The target is a DUF1876 domain-containing protein from Streptomyces.

Target sequence: MEAKQWTVQIYLTEDGDETHARAVLSTRDTSTLTGRGTARRNPVDRPVPEIGDELAAGRALEDLAVRLHDVATDDIIQLAGPART

Starting nanobody, numbered sequentially along the chain: QVQLQESGGGLVQPGGSLRLSCAASGLDVSSTSNSWYRQAPGKERELVATTRLLGGRTQYADSVKGRFTISRDNAKNTVSLQMNSLKPEDTAVYYCNLRDYLSSGRQDYWGQGTQVTVSS

Co-folded model of the target and the binder:
């Protein structure tokens, strides 16, 4: 059995009414893939910053998953590619 | 603005070596799949070598296995192709390709190409 470890770090910043998240996937060979998410505070909502953090981070992770799936699909196509070429 | 600049092409005798380089700006090579393609006169463009984004695996066309090596230098933000034991059949314009993975899908970036001519 081979064990591998990837790391995902989530960075959060606030810019006015918006919270921005970057979910950065890293491998041991320093390759990275980043997903991004944003949450905007509705003017009628109470100012609870942690909810914006949760929404932005969740959206960043969903975006990362979409991008990762595209990477995997490309890798599957290349591995299954021409029988000899 | 993303720009790819290839260099290192030229005229070389059969059996010789060349090292192609692709310098990237506006895009990190460590966040893309990196590939070299070539197109010979009258032929379709073909994949020569690729380094996949995750896992670090390389893949080569059968015609160049054992002679060509793709590499990446993250600090210089470059992708290179070392070409050894060159043959006249390797004569082509060589293109650097970086593929970015966006939420909207895949975005390919191409260099302008560099000519490699193998002739006695």
């Amino acid at each position: 059995m081979e064990a591998k470890q990837w790391t995902v770090q989530i960075y959060l910043t606030e810019d006015g009414d918006e919270t921005h998240a970057r979910a950065v996937l890293s491998t041991r060979d320093t390759s990275t893939l980043t997903g991004r998410g944003t949450a905007r505070r509705n003017p009628v909502d109470r100012p609870v910053p942690e909810i914006g953090d949760e929404l932005a981070a969740g959206r960043a992770l969903e975006d990362l998953a979409v991008r990762l799936h595209d990477v995997a699909t490309d890798d599957i196509i290349q591995l299954a590619g021409p029988a000899r070429t | 603005q993303v720009q790819l600049q290839e260099s290192g092409g030229g005229l070389v005798q059969p059996g010789g070596s060349l090292r192609l380089s692709c310098a990237a700006s506006g895009l990190d090579v460590s966040s893309t799949s990196n590939s070299w393609y070539r197109q010979a006169p009258g032929k379709e463009r073909e994949l020569v070598a690729t380094t996949r984004l995750l896992g670090g695996r390389t893949q080569y066309a059968d015609s160049v296995k054992g002679r060509f090596t793709i590499s990446r230098d993250n600090a210089k933000n470059t992708v290179s192709l070392q070409m050894n034991s060159l043959k006249p059949e390797d004569t082509a314009v060589y293109y650097c390709n970086l593929r970015d993975y966006l939420s909207s899908g895949r975005q390919d970036y191409w260099g302008q190409g560099t000519q490699v001519t193998v002739s006695s």

All structures and binding outcomes here are predictions from modeled complexes, not measurements.

## Design 1

What do lysine in place of Ser31 (CDR1) and glycine in place of Arg52 (CDR2) do to the nanobody's predicted affinity?

They raise it. Lys31 gives up a hydrogen bond to target Thr32, and Gly52 only grazes target Asp75, where arginine rested. However, binder Leu54 and Tyr101 now reach target Leu33, so shedding bulk at 52 may let hydrophobic surfaces meet. This becomes the baseline.

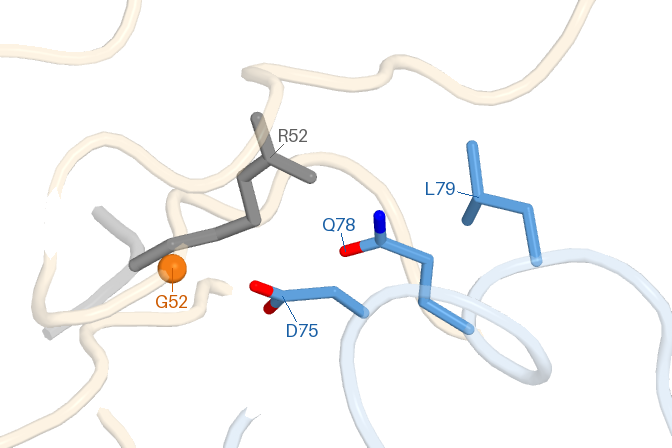
Glycine in place of Arg52 near target Asp75, Gln78 and Leu79, with the old side chain gray, the new orange and the target blue. Each close-up shows one of several predicted models, with close polar atoms joined by dashes; the text counts only contacts that most of the models share.

## Design 2

Would tyrosine in place of Ser30 (CDR1) and leucine in place of Ser103 (CDR3) tighten or loosen the modeled grip?

Loosen it. Tyr30 keeps the backbone hydrogen bond with target Thr32 and leans against that residue, but Leu103 cannot make serine's hydrogen bond to target Asp63. Either substitution could be responsible.

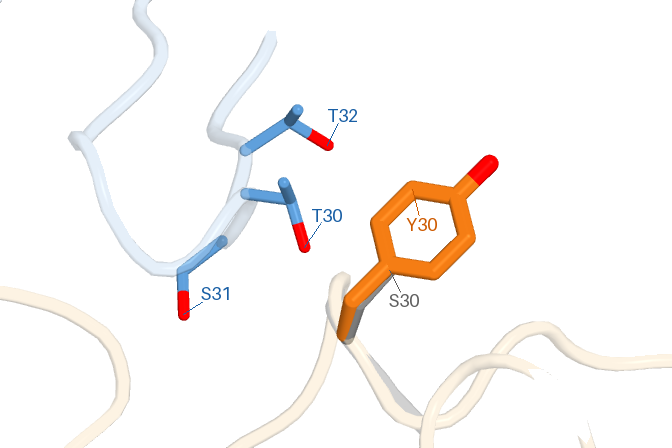
Tyrosine in place of Ser30 beside target Thr30, Ser31 and Thr32.

## Design 3

With glutamine in place of Gly55 and phenylalanine in place of Arg57, both in CDR2, is binding predicted to be tighter than the baseline's?

Yes, tighter. Gln55 hydrogen-bonds to target Lys4. Arg57 hardly met the target, whereas Phe57 lies against its Leu79, a natural partner for a nonpolar ring. Binder Leu54 also gains target Val71. Both substitutions enter the baseline.

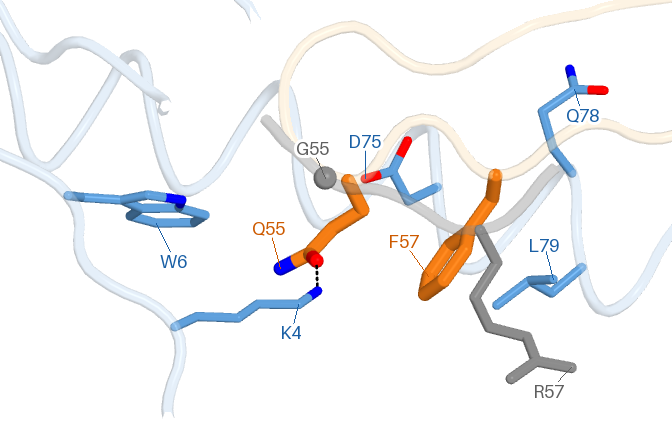
Phenylalanine in place of Arg57 and glutamine in place of Gly55, with target Lys4, Gln78 and Leu79.

## Design 4

How does predicted affinity respond to threonine in place of Ser30 and, in CDR2, glutamine in place of Leu53, aspartate in place of Gln55 and methionine in place of Gln59?

It falls sharply, and the model cannot place the binder reliably. Leu53 had covered target Leu33 and Val71, so a polar replacement is a plausible cause, though four substitutions blur the blame.

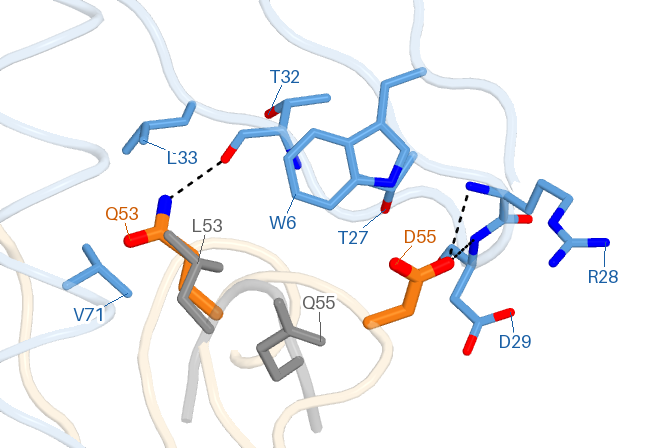
Glutamine in place of Leu53 and aspartate in place of Gln55, with target Asp29, Leu33 and Val71.

## Design 5

Would alanine in place of Ser30 and arginine in place of Leu54 (CDR2) strengthen or weaken the computed hold?

Weaken it greatly, leaving no dependable pose. In the baseline, Leu54 nestles among target Trp6, Leu25, Thr27, Leu33 and Val71. This largely hydrophobic pocket probably accommodates a long, charged side chain poorly.

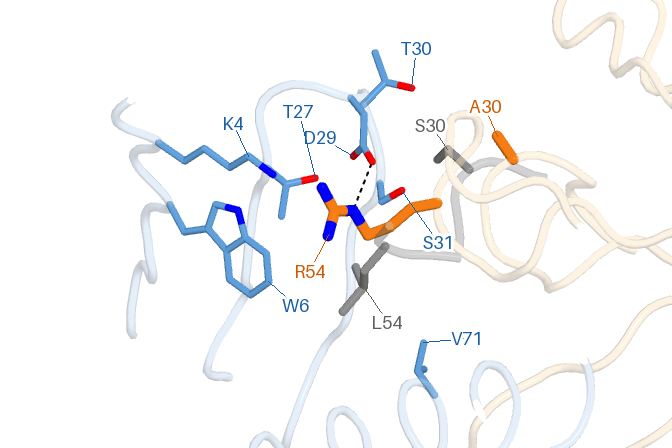
Arginine in place of Leu54 and alanine in place of Ser30, with target Trp6, Thr27 and Val71.

## Design 6

Does a variant with phenylalanine in place of Leu54 and glutamine in place of Gly105 (CDR3) bind more tightly than the baseline in the model?

No, far less tightly, and its position is uncertain. Gly105 only skimmed target Arg67, whereas Leu54 filled a pocket. Phenylalanine is hydrophobic too, so the pocket may also select for shape, although Gln105 could contribute.

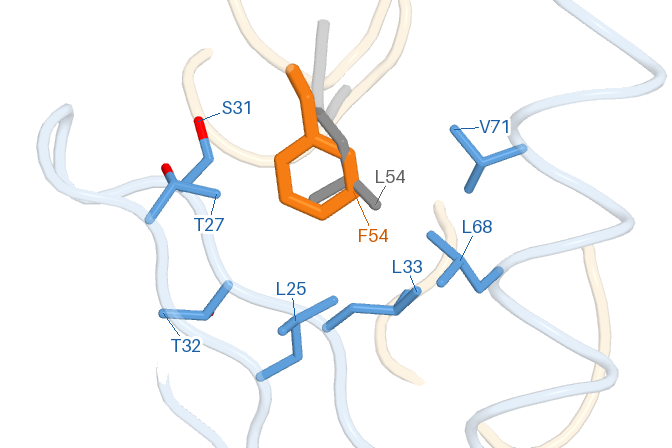
Phenylalanine in place of Leu54 among target Leu25, Leu33 and Val71.

## Design 7

What do lysine in place of Gly52 and tyrosine in place of Arg106 (CDR3) do to predicted affinity?

They lower it steeply. Lys52 gains a salt bridge with target Asp75 and a hydrogen bond to target Gln78. Tyr106, however, forfeits arginine's salt bridges with Asp70 and Asp74 on the target's acidic helix. The binder shifts, and its Leu54 leaves target Trp6. Lost charge pairing and crowding at 52 may both matter.

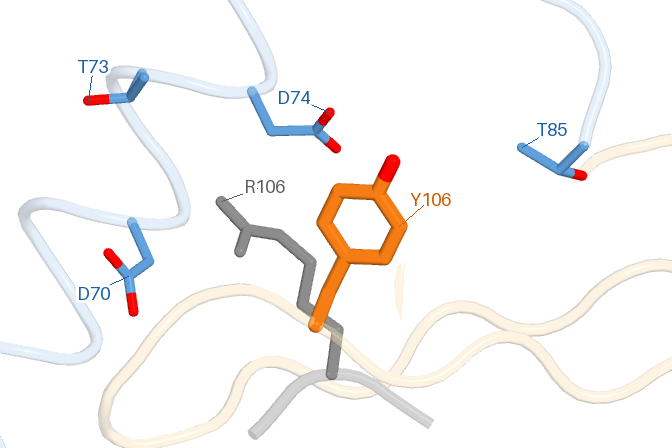
Tyrosine in place of Arg106 beside target Asp70 and Asp74.

## Design 8

Would glutamine in place of Lys31, arginine in place of Ser33 (CDR1), isoleucine in place of Thr50 (CDR2) and glycine in place of Gln55 tighten or loosen the modeled grip?

Tighten it. Gln31 sits more closely against target Thr32, and the previously idle position 33 brings a positive charge near target Asp74. Ile50 keeps threonine's contact with target Gln78, which binder Phe57 now touches and binder Gln59 hydrogen-bonds. The bond to target Lys4 disappears, so it seems dispensable. No substitution can be credited alone, and all four join the baseline.

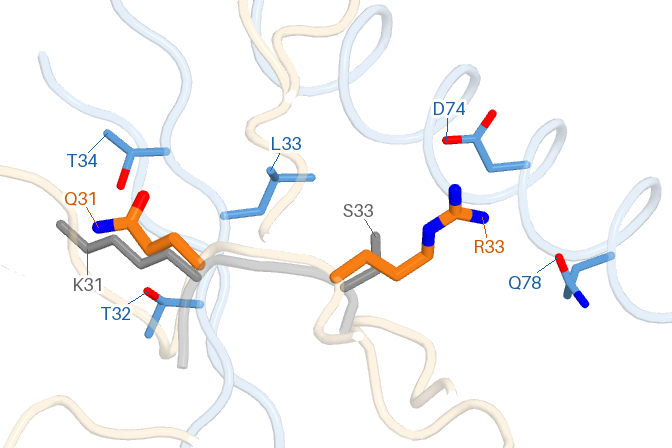
Glutamine in place of Lys31 and arginine in place of Ser33, with target Thr32, Asp74 and Gln78.

## Design 9

Is tighter binding predicted with histidine in place of Arg33, asparagine in place of Leu53, isoleucine in place of Leu54 and arginine in place of Phe57?

No, much weaker binding, with no convincing arrangement of the complex. Three nonpolar anchors change at once: Leu53 on target Val71, Leu54 in its pocket and Phe57 on target Leu79. Disturbing them together probably explains the loss.

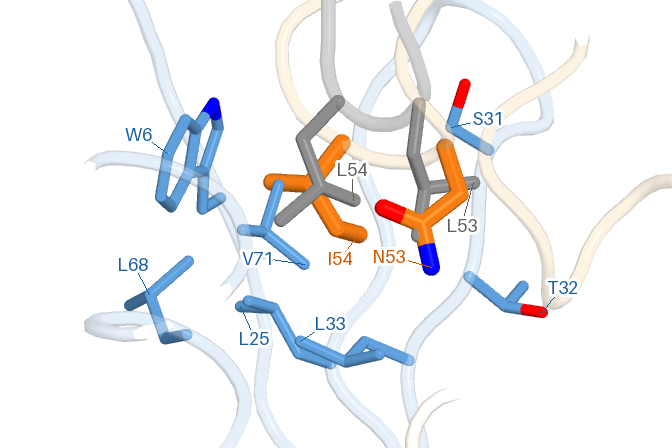
Isoleucine in place of Leu54 and asparagine in place of Leu53, with target Trp6, Leu33 and Val71.

## Design 10

What happens to computed affinity with proline in place of Ser30 and tyrosine in place of Arg33?

It drops. Pro30 preserves the backbone bond with target Thr32, and Tyr33 adds contact with target Asp74 and a hydrogen bond to target Asp75. These contacts do not explain the decline. Proline's rigidity or the loss of positive charge near the aspartates might.

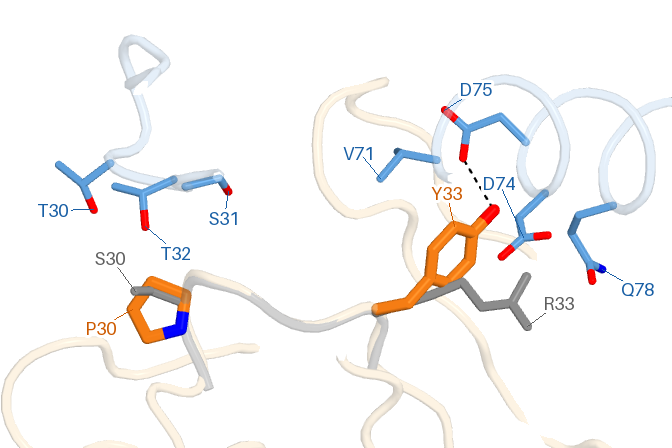
Tyrosine in place of Arg33 and proline in place of Ser30, with target Thr32, Asp74 and Asp75.

## Design 11

Would valine in place of Gly55 and tyrosine in place of Phe57 tighten or loosen the predicted grip?

Neither, likely. Like glycine, Val55 stays at the fringe of the interface. Tyr57 retains the ring's contacts with target Asp75, Gln78 and Leu79 and adds a hydrogen bond to that aspartate, suggesting the ring matters more than the hydroxyl. The baseline stays.

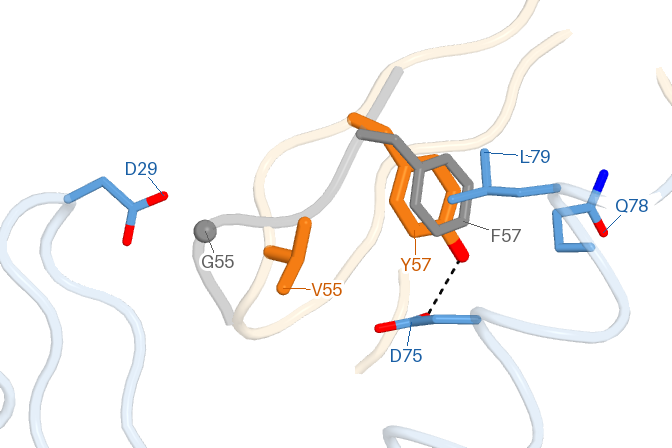
Tyrosine in place of Phe57 and valine in place of Gly55, with target Asp29, Asp75 and Leu79.

## Design 12

With tyrosine in place of Gln31 and histidine in place of Gln59, does the model bind more tightly than the baseline?

No, far less tightly. Tyr31 still meets target Thr32 and His59 still meets target Leu79, but the hydrogen bond from 59 to target Gln78 is gone. Binder Leu54 also loses target Val71, and binder Tyr101 loses target Asp70, suggesting a poorer fit across the helix.

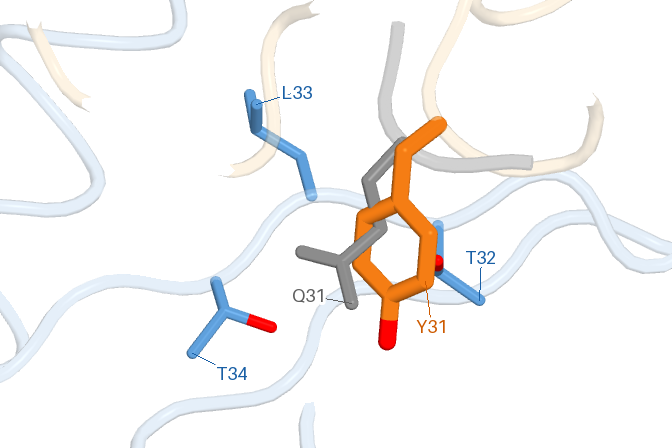
Tyrosine in place of Gln31 beside target Thr32, Leu33 and Thr34.

## Design 13

What do glycine in place of Leu53 and phenylalanine in place of Tyr101 (CDR3) do to predicted affinity?

They lower it greatly. Position 53 loses target Val71 and trades its backbone bond to target Ser31 for one to target Asp75. Phe101 stays against the helix but loses hydrogen bonds to target Arg67 and Asp74. Binder Phe57 and Gln59 also release target Gln78, and a new salt bridge from binder Arg33 to target Asp75 does not compensate.

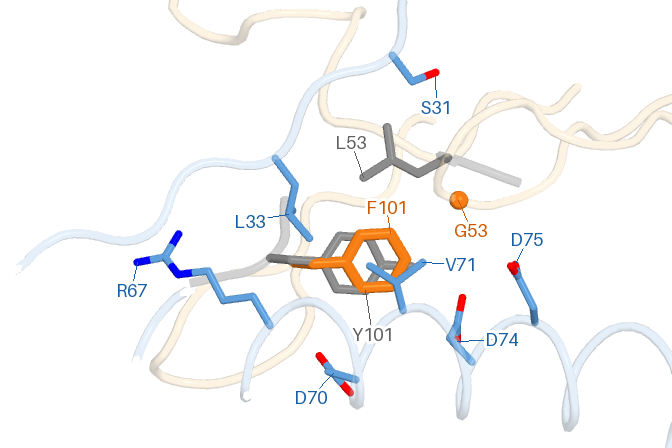
Phenylalanine in place of Tyr101 and glycine in place of Leu53, with target Ser31, Val71 and Asp74.

## Design 14

Would alanine in place of Gly52 and phenylalanine in place of Tyr101 firm up or relax the modeled grip?

Relax it. Ala52, like glycine, just brushes target Asp75. Phe101 keeps every contact except the hydrogen bond to target Asp74, making the missing hydroxyl the likelier cause. The milder loss than in design 13 suggests that removing Leu53 did additional harm there.

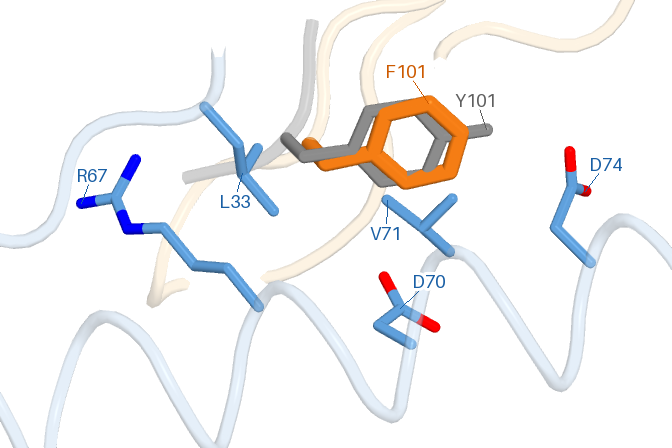
Phenylalanine in place of Tyr101 beside target Asp70, Val71 and Asp74.

## Design 15

Is a variant with tyrosine in place of Ser30 and threonine in place of Leu54 expected to bind more tightly than the baseline?

No, much less tightly, and the model finds no trustworthy docking. Smaller and more polar, threonine probably underfills the pocket around target Leu25 and Leu33. Tyr30 kept a pose in design 2, which points toward position 54.

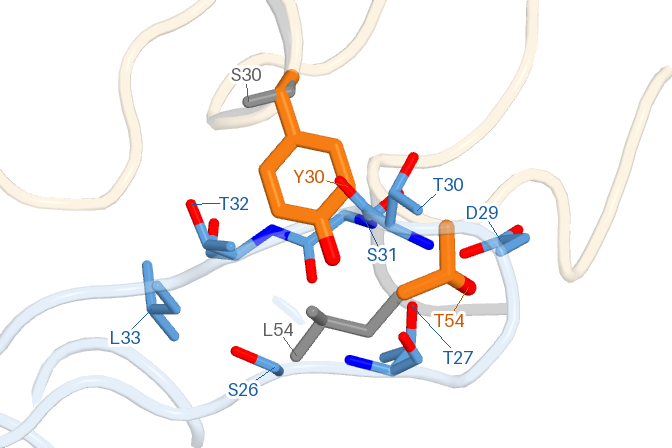
Threonine in place of Leu54 and tyrosine in place of Ser30, laid onto the baseline's pose near target Thr27, Thr32 and Leu33.

## Design 16

How do tyrosine in place of Arg33 and glutamine in place of Tyr101 affect predicted affinity?

They cut it drastically, and the binding position becomes unclear. Tyr33 kept a pose in design 10, so suspicion falls on Gln101. Glutamine can hydrogen-bond, but lacks the ring that covered target Asp70, Val71 and Asp74.

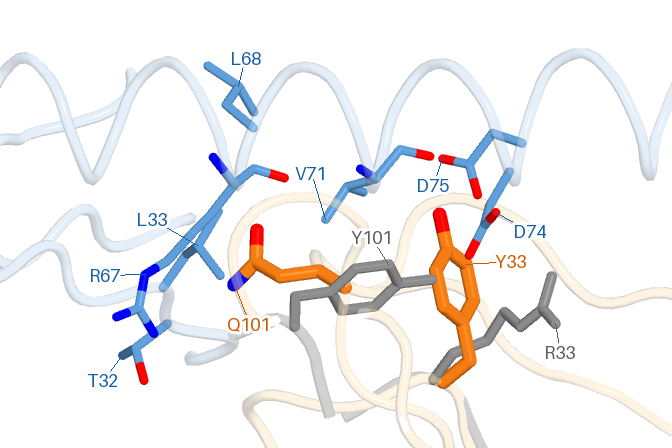
Glutamine in place of Tyr101 and tyrosine in place of Arg33, laid onto the baseline's pose near target Arg67, Val71 and Asp74.

## Design 17

Would proline in place of Gln31, lysine in place of Gly52, arginine in place of Phe57 and serine in place of Leu102 (CDR3) tighten or loosen the computed grip?

Loosen it greatly. Lys52 again pairs with target Asp75, and position 102 remains peripheral. Arg57, though, abandons the ring's contacts, and Pro31 draws back from target Thr32. Binder Ser30 and Arg72 lose their hydrogen bonds to target residues Asp29, Ser31 and Thr32, so both flanks of the interface appear weakened.

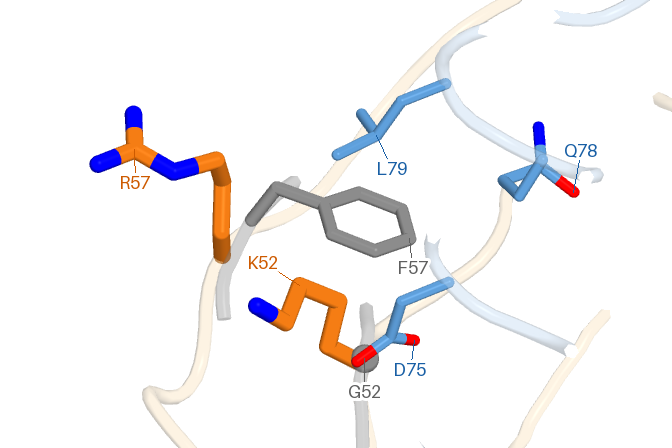
Arginine in place of Phe57 and lysine in place of Gly52, with target Asp75, Gln78 and Leu79.

## Design 18

With tyrosine in place of Ser30 and valine in place of Leu53, is predicted binding tighter than the baseline's?

No, less tight. Val53 preserves leucine's contacts with target Ser31 and Val71. Tyr30 touches target Thr32 but loses serine's backbone bond to it, while binder Gln31 slips off that threonine and binder Leu54 off target Val71. Either tyrosine's bulk or valine's shorter reach could disturb the fit.

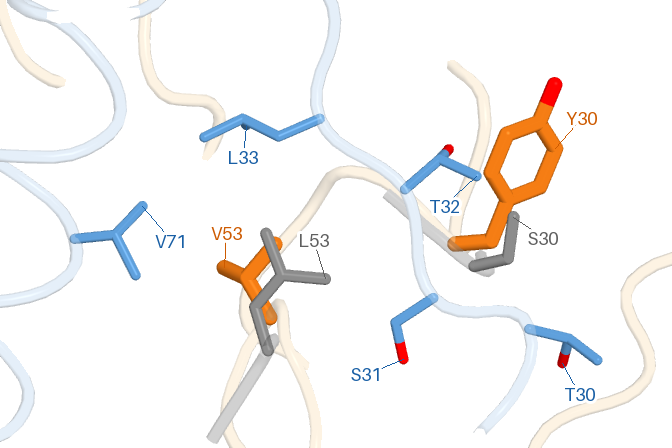
Valine in place of Leu53 and tyrosine in place of Ser30, with target Ser31, Thr32 and Val71.

## Design 19

What do asparagine in place of Ser30 and alanine in place of Ser103 do to predicted affinity?

Nothing meaningful; it holds steady. Asn30 keeps the backbone bond with target Thr32 and adds a hydrogen bond to the backbone of target Thr30. Ser103 now only skirts target Asp63 and Arg67, so alanine probably sacrifices little. The baseline is unchanged.

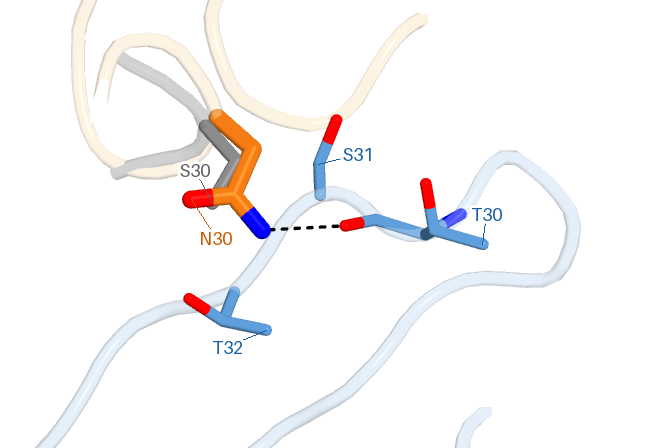
Asparagine in place of Ser30 beside target Thr30, Ser31 and Thr32.

## What this target wants

The best overall is design 8, which carries Gln31, Arg33, Ile50, Gly52 and Phe57. It is predicted to bind far better than the starting nanobody, with moderate confidence in the modeled interface.

Final sequence: QVQLQESGGGLVQPGGSLRLSCAASGLDVSQTRNSWYRQAPGKERELVAITGLLGGFTQYADSVKGRFTISRDNAKNTVSLQMNSLKPEDTAVYYCNLRDYLSSGRQDYWGQGTQVTVSS

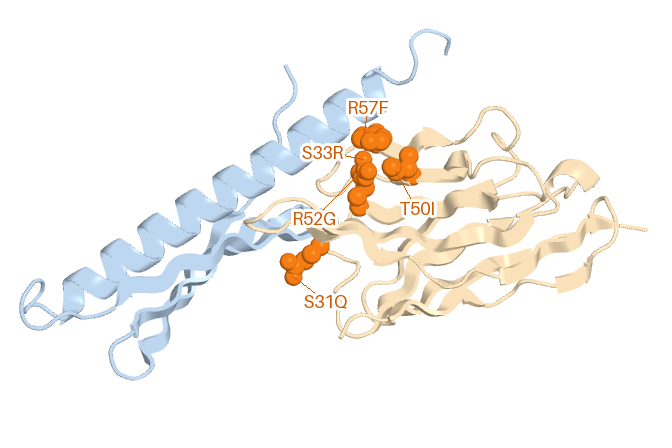
The final complex, with the target pale blue, the binder pale orange and side chains that differ from the start as orange spheres.

Substitutions always came in groups, so preferences at single positions are inferences. The predictions favor a hydrophobic center, with binder Leu54 in the pocket of target Trp6, Leu25, Thr27, Leu33 and Val71, and binder Leu53 beside it. Every design replacing Leu54 lost a reliable pose, and every design replacing Leu53 fared worse.

Along the target helix, the models favor an aromatic ring at binder position 57 and glutamine at 59, facing target Gln78 and Leu79. They also favor binder Tyr101, with both ring and hydroxyl, and binder Arg99 and Arg106 to pair with the acidic patch of target Asp70 and Asp74. At the target's strand edge, they favor serine or asparagine at binder position 30, with framework Arg72 and Asn74 supplying further hydrogen bonds.

The predictions argue against arginine at 57, tyrosine at 30 and anything larger than glycine at 52, even when it offers a salt bridge. Binder positions 55 and 103 look more forgiving.